An isoleucine in a β-strand of the N-6 DNA methylase from Polynucleobacter offers its backbone to a 73-residue minibinder, which lays a strand of its own alongside. All structures and binding outcomes described here come from computation, not measurement.

Target sequence: MLRNWDNDYVARENERIKKTGEIFTPTELVNQMLDNLESTNCSLFVDKEKTVIDPCCGNGQFLSEVLIRKLQNNISLEDALSTIYGIDIMLDNIDICRERLLCGQEQYRHIVERNIVCGDALTFNYDIWD

Starting binder: SVRILNILFIKDSKGEYQALVRVAGQEEVDRLEEVLEELGITDVSIFELDGDDDEDNYVFTIEKPDPRDILRA

A model of the two together, with the target as the first chain:
Amino acid sequence: MLRNWDNDYVARENERIKKTGEIFTPTELVNQMLDNLESTNCSLFVDKEKTVIDPCCGNGQFLSEVLIRKLQNNISLEDALSTIYGIDIMLDNIDICRERLLCGQEQYRHIVERNIVCGDALTFNYDIWD
Amino acid sequence: SVRILNILFIKDSKGEYQALVRVAGQEEVDRLEEVLEELGITDVSIFELDGDDDEDNYVFTIEKPDPRDILRA
């Protein structure tokens, strides 16, 4: 189960806004996108068989919001991590993304290392994830 | 080619894909619609993201794409 970060999360977002001067953050846009997707695909975060793939995942901001929604709908962390995939060309981003999704649960590290990979989305063989 | 800001793929238990594609500005919307028409994809919905700033962001929900076709766009 993910830790409850509500107070810490809000404080971090406010601090980032003040530091950068941005009115709209990627997190707000990510959540608008996921809200719309959920309205059109209402079983997305409930059905543990549905797989989410971000071919340019960066440091995992999009995928971490996906993970949170799966967990909120009673998908286990193991099952949620098993159905989340990411690719990014920058290894530093992949390292951060893996740690964000892992949530300190070392028994599941093999899952994030398999599913969150450093690579080129244009040449990646998506058939291996079938 | 289309300047895509975000892509997300969803695969169901049957292996069918859905794509979520974010672009900015009407010019990119027009380009992406042209590409989708060339691909023969008709089951598409467009949603405008809520922002009070200068750049209009749009999200396409695309049913049953080939992920490689979307990435090449």

That isoleucine is the target's I53. The binder's first strand pairs with it and with T51, while the rest of the sheet covers the target helix bearing L29, M33 and L37. Each round mutates the running best, initially the starting binder.

Round 1 combines L20M, L49F and R68M. In the binder's sheet, L20 rests on target M33 and L37, and L49 on L29, Q32 and M33; R68, in the second helix, grazes target residues 125–127. The variant is thought to leave the binder about as able to bind. F49 keeps the leucine's partners, M20 trades target L37 for F62, and M68 reaches L122 and Y126, but binder D50 loses its hydrogen bond to target Q32. Gains and losses may cancel, and nothing is kept.

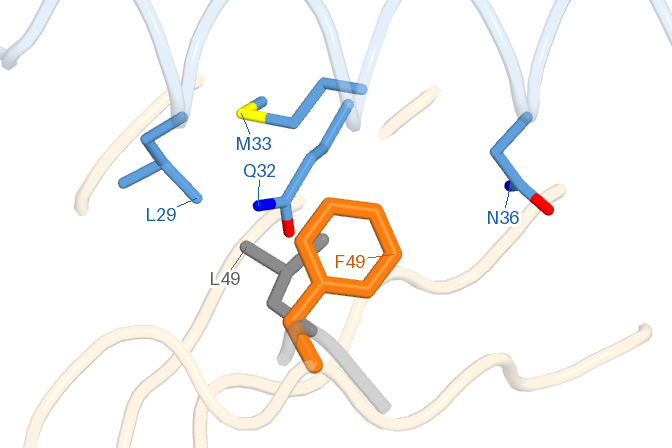
L49F beside target L29, Q32, M33 and N36, with the old side chain gray, the new one orange and the target blue. In every panel, a dashed line is a polar contact in that particular model; only those that persist from model to model count as bonds in the text.

Round 2 makes L8N, F9L and I10L in the first strand, where L8 contacts target V52, D54 and F62, F9 lies on I53 and P55, and I10 meets L37 and L44. These mutations yield a much looser binder in the prediction, with no reliable placement on the target. A polar asparagine in a greasy pocket is a plausible cause, though it is not tested alone.

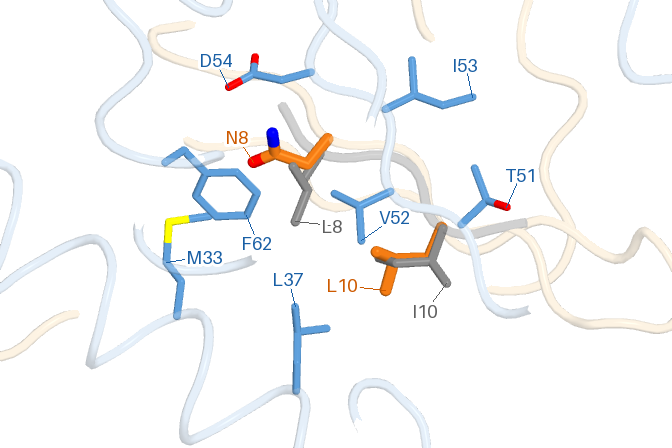
L8N and I10L near target M33, L37, V52, I53 and F62.

Round 3 tries L8M, F47L and L71Y. L8 sits against target V52, D54 and F62, F47 on N36, and the helical L71 on P55, A121 and Y126. The set likely makes the binder looser than the running best. M8 exchanges target D54 for L37 and L47 stays on N36, but Y71 finds no stable partner, perhaps being too bulky for the leucine's place.

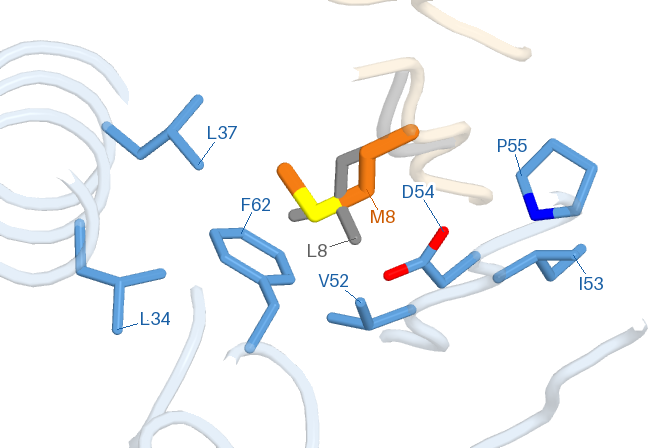
L8M among target L37, V52, D54 and F62.

Round 4 brings Y17F, L20Y and L49E. Y17 only brushes target I53, L20 covers M33 and L37, and L49 covers L29, Q32 and M33. The computed verdict is reduced binding. F17 settles on target I53, Y20 moves to L37 and T40, and E49 turns to hydrogen-bond with N36. Both former leucines leave target M33, and a polar bond may be poor payment for that hydrophobic cover.

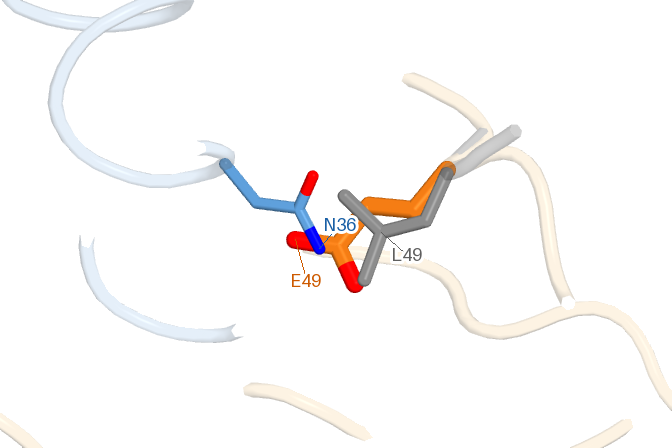
L49E and target N36, with the old binder laid onto the new pose.

Round 5 tests F9L, S13T and L49K. F9 lies on target I53 and P55, the loop residue S13 on E49, and binder L49 on L29, Q32 and M33. In binding terms, this presumably makes the binder inferior to the running best. T13 keeps its contact, but L9 loses target P55 and K49 retains only Q32. As with glutamate, a charge at binder position 49 seems ill suited to the hydrophobic patch.

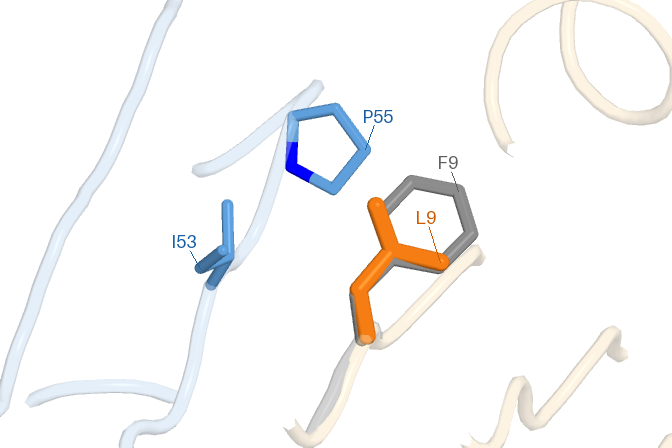
F9L beside target I53 and P55.

Round 6 is D50K, at a loop residue whose backbone hydrogen-bonds to target Q32. The prediction: essentially no change in binding. Lysine keeps the bond, which probably explains why reversing the charge matters so little. D50 stays.

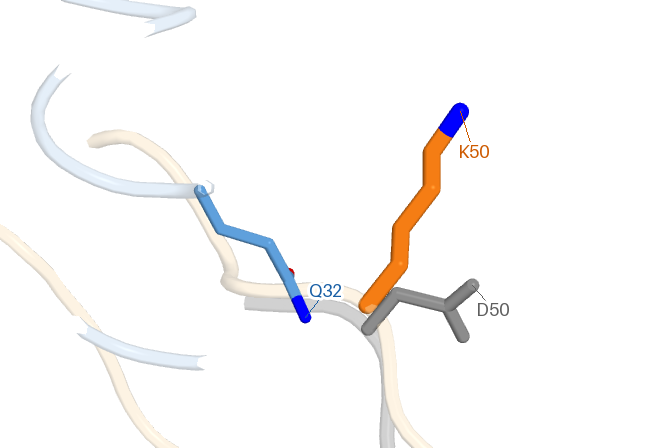
D50K next to target Q32.

Round 7 makes N57H in the fourth strand, where the asparagine has no lasting target contact. The variant is thought to leave the binder about equally able to bind. Histidine finds no partner either, and the starting design remains the running best.

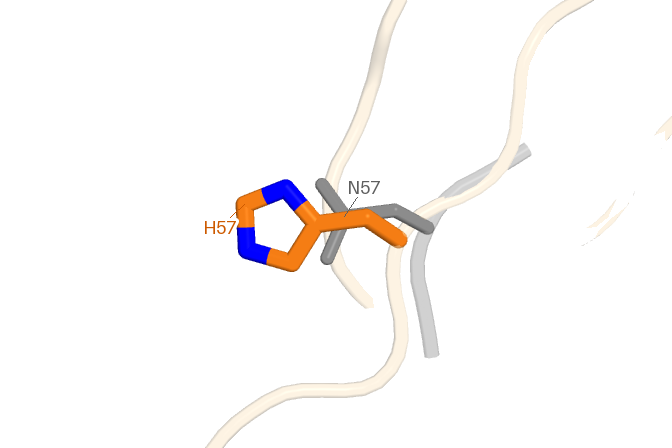
N57H, with no target residue close enough to draw.

Round 8 makes T61V in the same strand, where the threonine just grazes target N36. The mutation yields a tighter binder in the model and becomes the running best. V61 nestles against target L37 and T40, while binder Q18 gains contact with L37 and a hydrogen bond to T40. Replacing a hydroxyl with a methyl preserves the strand-friendly branched shape and probably suits the nonpolar surface better.

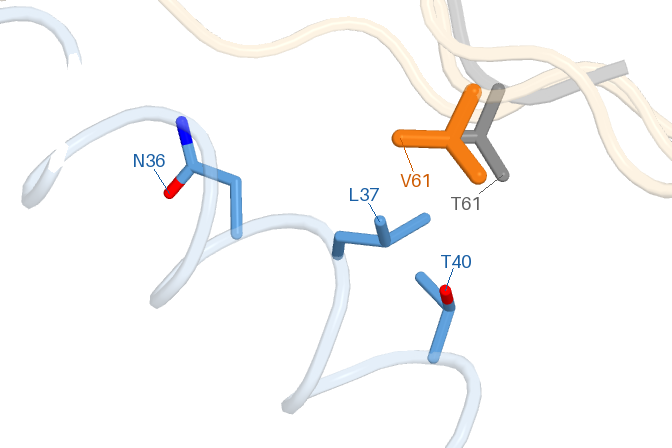
T61V with target N36, L37 and T40.

Round 9 changes the first strand with I7L, I10M and D12E. I7 touches target P55, I10 touches L37 and L44, and D12 is barely within reach of E49 and K50. The set likely makes the binder looser. L7 and M10 keep their partners, and E12 adds a hydrogen bond to target N41 and a salt bridge to K50, though binder Q18 leaves L37. The contacts do not readily explain the decline.

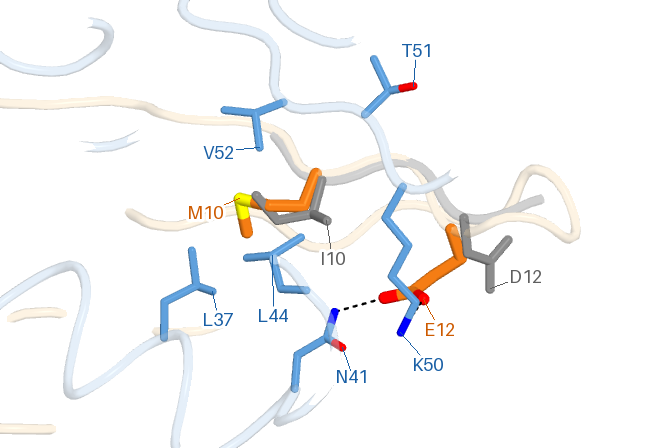
I10M and D12E near target L37, N41, L44 and K50.

Round 10 combines I7V, K11R and G51V. I7 rests on target P55, K11 pairs with the backbone of T51, and the binder's loop residue G51 has no consistent contact. The predicted verdict is improved binding, and all three are carried forward. V7 stays on target P55, R11 keeps the pairing and lies against D130, and V51 reaches L29. Added hydrophobic cover and a long cation beside an acid could each help.

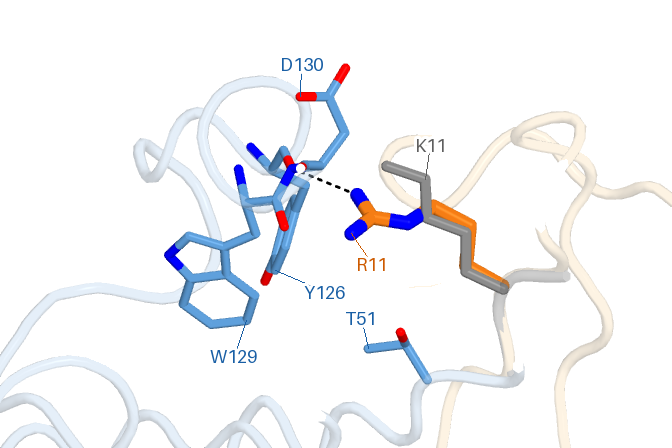
K11R with target T51, Y126, W129 and D130.

Round 11 introduces V7Y, F9Q and L20W. V7 and F9 both contact target P55, and L20 sits among M33, L37 and F62. For binding, this presumably makes the binder far inferior to the running best. The pose shifts: Y7 holds target P55 but Q9 leaves it, W20 moves to N36, L37 and T40, and binder Q18 loses its hydrogen bonds to T40 and N41. Like tyrosine earlier, tryptophan may be too large for position 20.

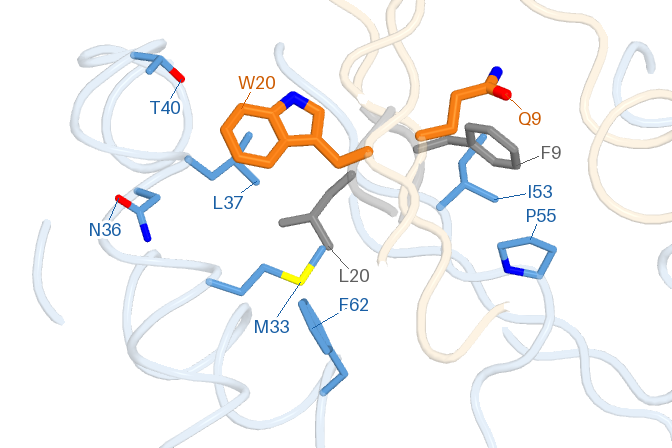
L20W and F9Q near target M33, N36, L37, T40, I53 and P55.

Round 12 tries Y17V, S45L and V51F. Y17 skims target I53, S45 skims T40, and V51 leans on L29. The computed result: a worse binder. V17 reaches target W129, L45 remains marginal, and F51 spreads over P26, E28 and L29. Meanwhile binder L49 loses target M33 and V61 loses L37, so new contacts at the rim may cost more central ones.

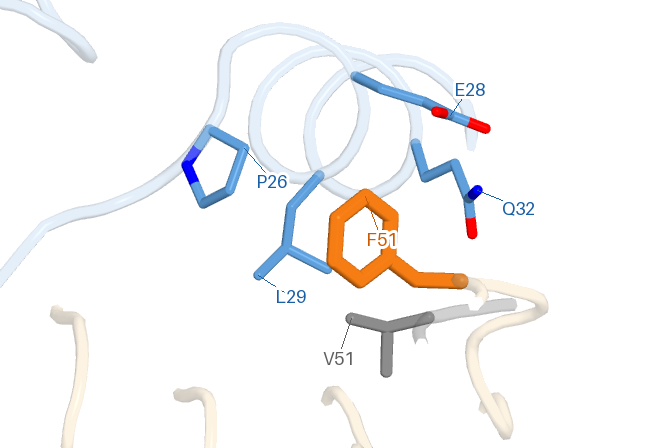
V51F beside target P26, E28, L29 and Q32.

Round 13 makes N6L, R11F and F47L. N6 contacts target M33 and F62, R11 meets T51 and D130, and F47 lies on N36 and T40. The variant is thought to leave the binder far less able to bind, and no dependable pose emerges. Losing the positive charge near target D130 is one candidate explanation among the three changes.

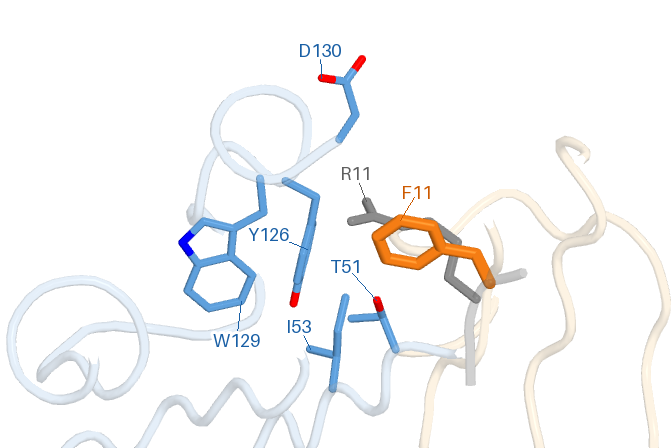
R11F near target T51, Y126, W129 and D130.

Round 14 combines Y17V, F47S and R68V. Y17 is at the fringe of target I53, F47 covers N36 and T40, and R68 grazes N125 and Y126. Together they yield a much looser modelled binder. V17 has no stable contact, V68 meets target Y126, and S47 hydrogen-bonds to N36, while binder V61 loses L37. Serine probably cannot replace the ring's broad cover of the helix.

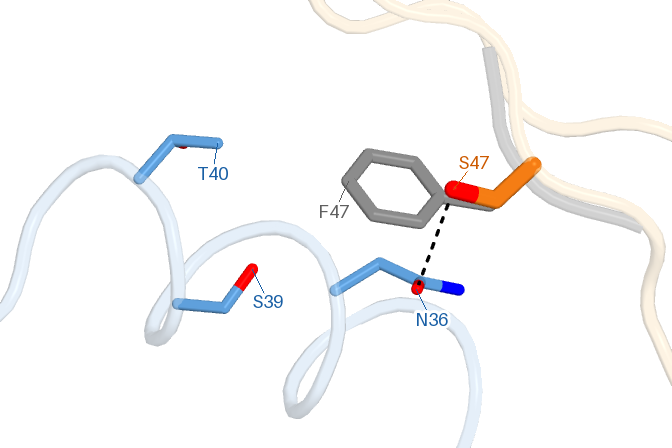
F47S with target N36, S39 and T40.

Round 15 is R11Y alone, replacing the arginine that pairs with target T51 and lies against D130. It likely makes the binder far looser than the running best. The backbone pairing survives and binder D12 gains a salt bridge to target K50, but the D130 contact disappears. This points to a need for a long, positive side chain, consistent with the R11F result.

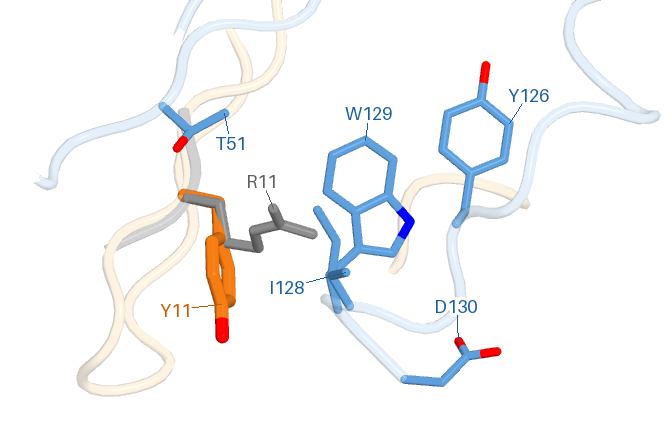
R11Y among target T51, Y126, W129 and D130.

Round 16 tests L36V, E63N and R68M. Binder L36, in the first helix, has no regular target contact; E63 brushes target T40, and R68 brushes N125 and Y126. The computed verdict is improved binding, and this becomes the running best. V36 and N63 make no stable contacts, M68 settles on target L122 and Y126, and binder N6 gains a hydrogen bond to T25. Methionine suits that nonpolar patch, but it made the same contacts in round 1 without a net gain, so the credit stays shared.

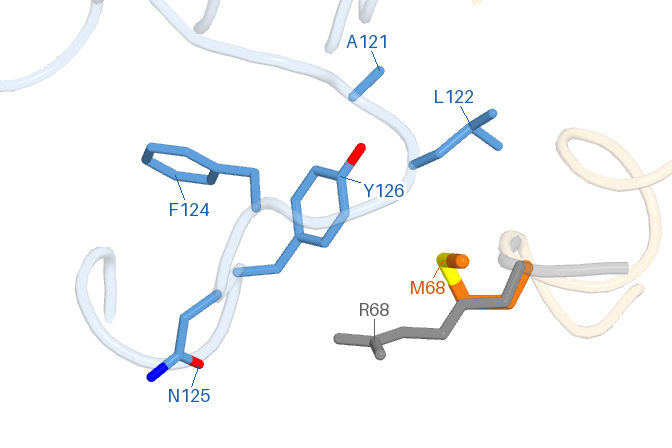
R68M beside target L122, N125 and Y126.

Round 17 makes R22I, V61S and L71V. R22, in the second strand, lies on target L29 and M33, V61 on L37 and T40, and L71 on P55. In binding terms, this presumably leaves the binder far inferior to the running best. I22 keeps only target M33, V71 moves to A121 and L122, and S61 loses its hold. That loss fits the preference for a nonpolar residue seen with T61V, though the other mutations may contribute.

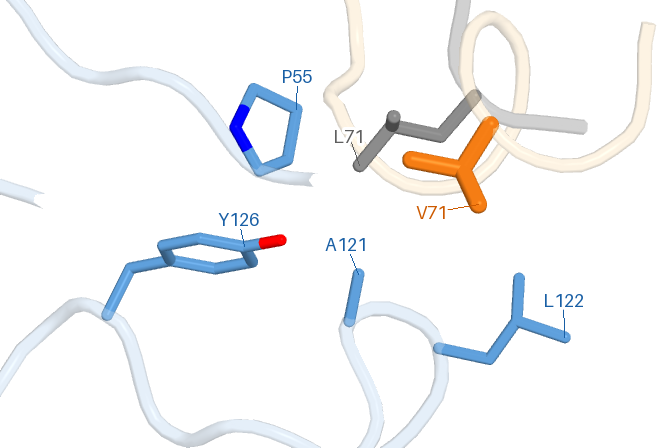
L71V near target P55, A121, L122 and Y126.

The best design overall comes from round 16. It carries I7V, K11R, L36V, G51V, T61V, E63N and R68M, and is predicted to bind far better than the start, with a confidently modelled interface.

Final binder: SVRILNVLFIRDSKGEYQALVRVAGQEEVDRLEEVVEELGITDVSIFELDVDDDEDNYVFVINKPDPMDILRA

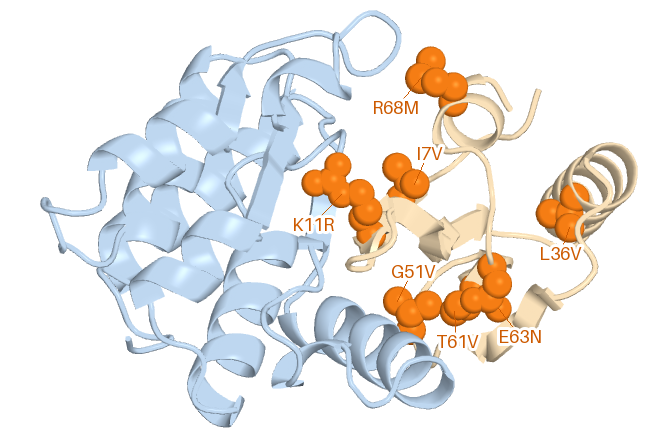
The final complex, with the target pale blue, the binder pale orange and side chains that differ from the start as orange spheres.

The predictions favor a binder strand that pairs with target I53 and T51 through positions 9 and 11, with hydrophobic V7, L8, F9 and I10 facing target P55, V52, F62, L37 and L44. Position 11 prefers arginine or lysine near target D130. Along the target helix from L29 to T40, they favor leucine at binder positions 20 and 49, phenylalanine at 47 and valine at 51 and 61, with Q18 hydrogen-bonding to target T40 and N41. Binder M68 and L71 extend the nonpolar cover to target L122, Y126 and P55.

The clearest thing to avoid is an aromatic at binder position 11. On evidence from combined mutations, the predictions also disfavor charges at 49, large rings at 20 and small polar residues at 8, 47 or 61. Extra polar bonds at the rim do not appear to compensate for lost hydrophobic packing.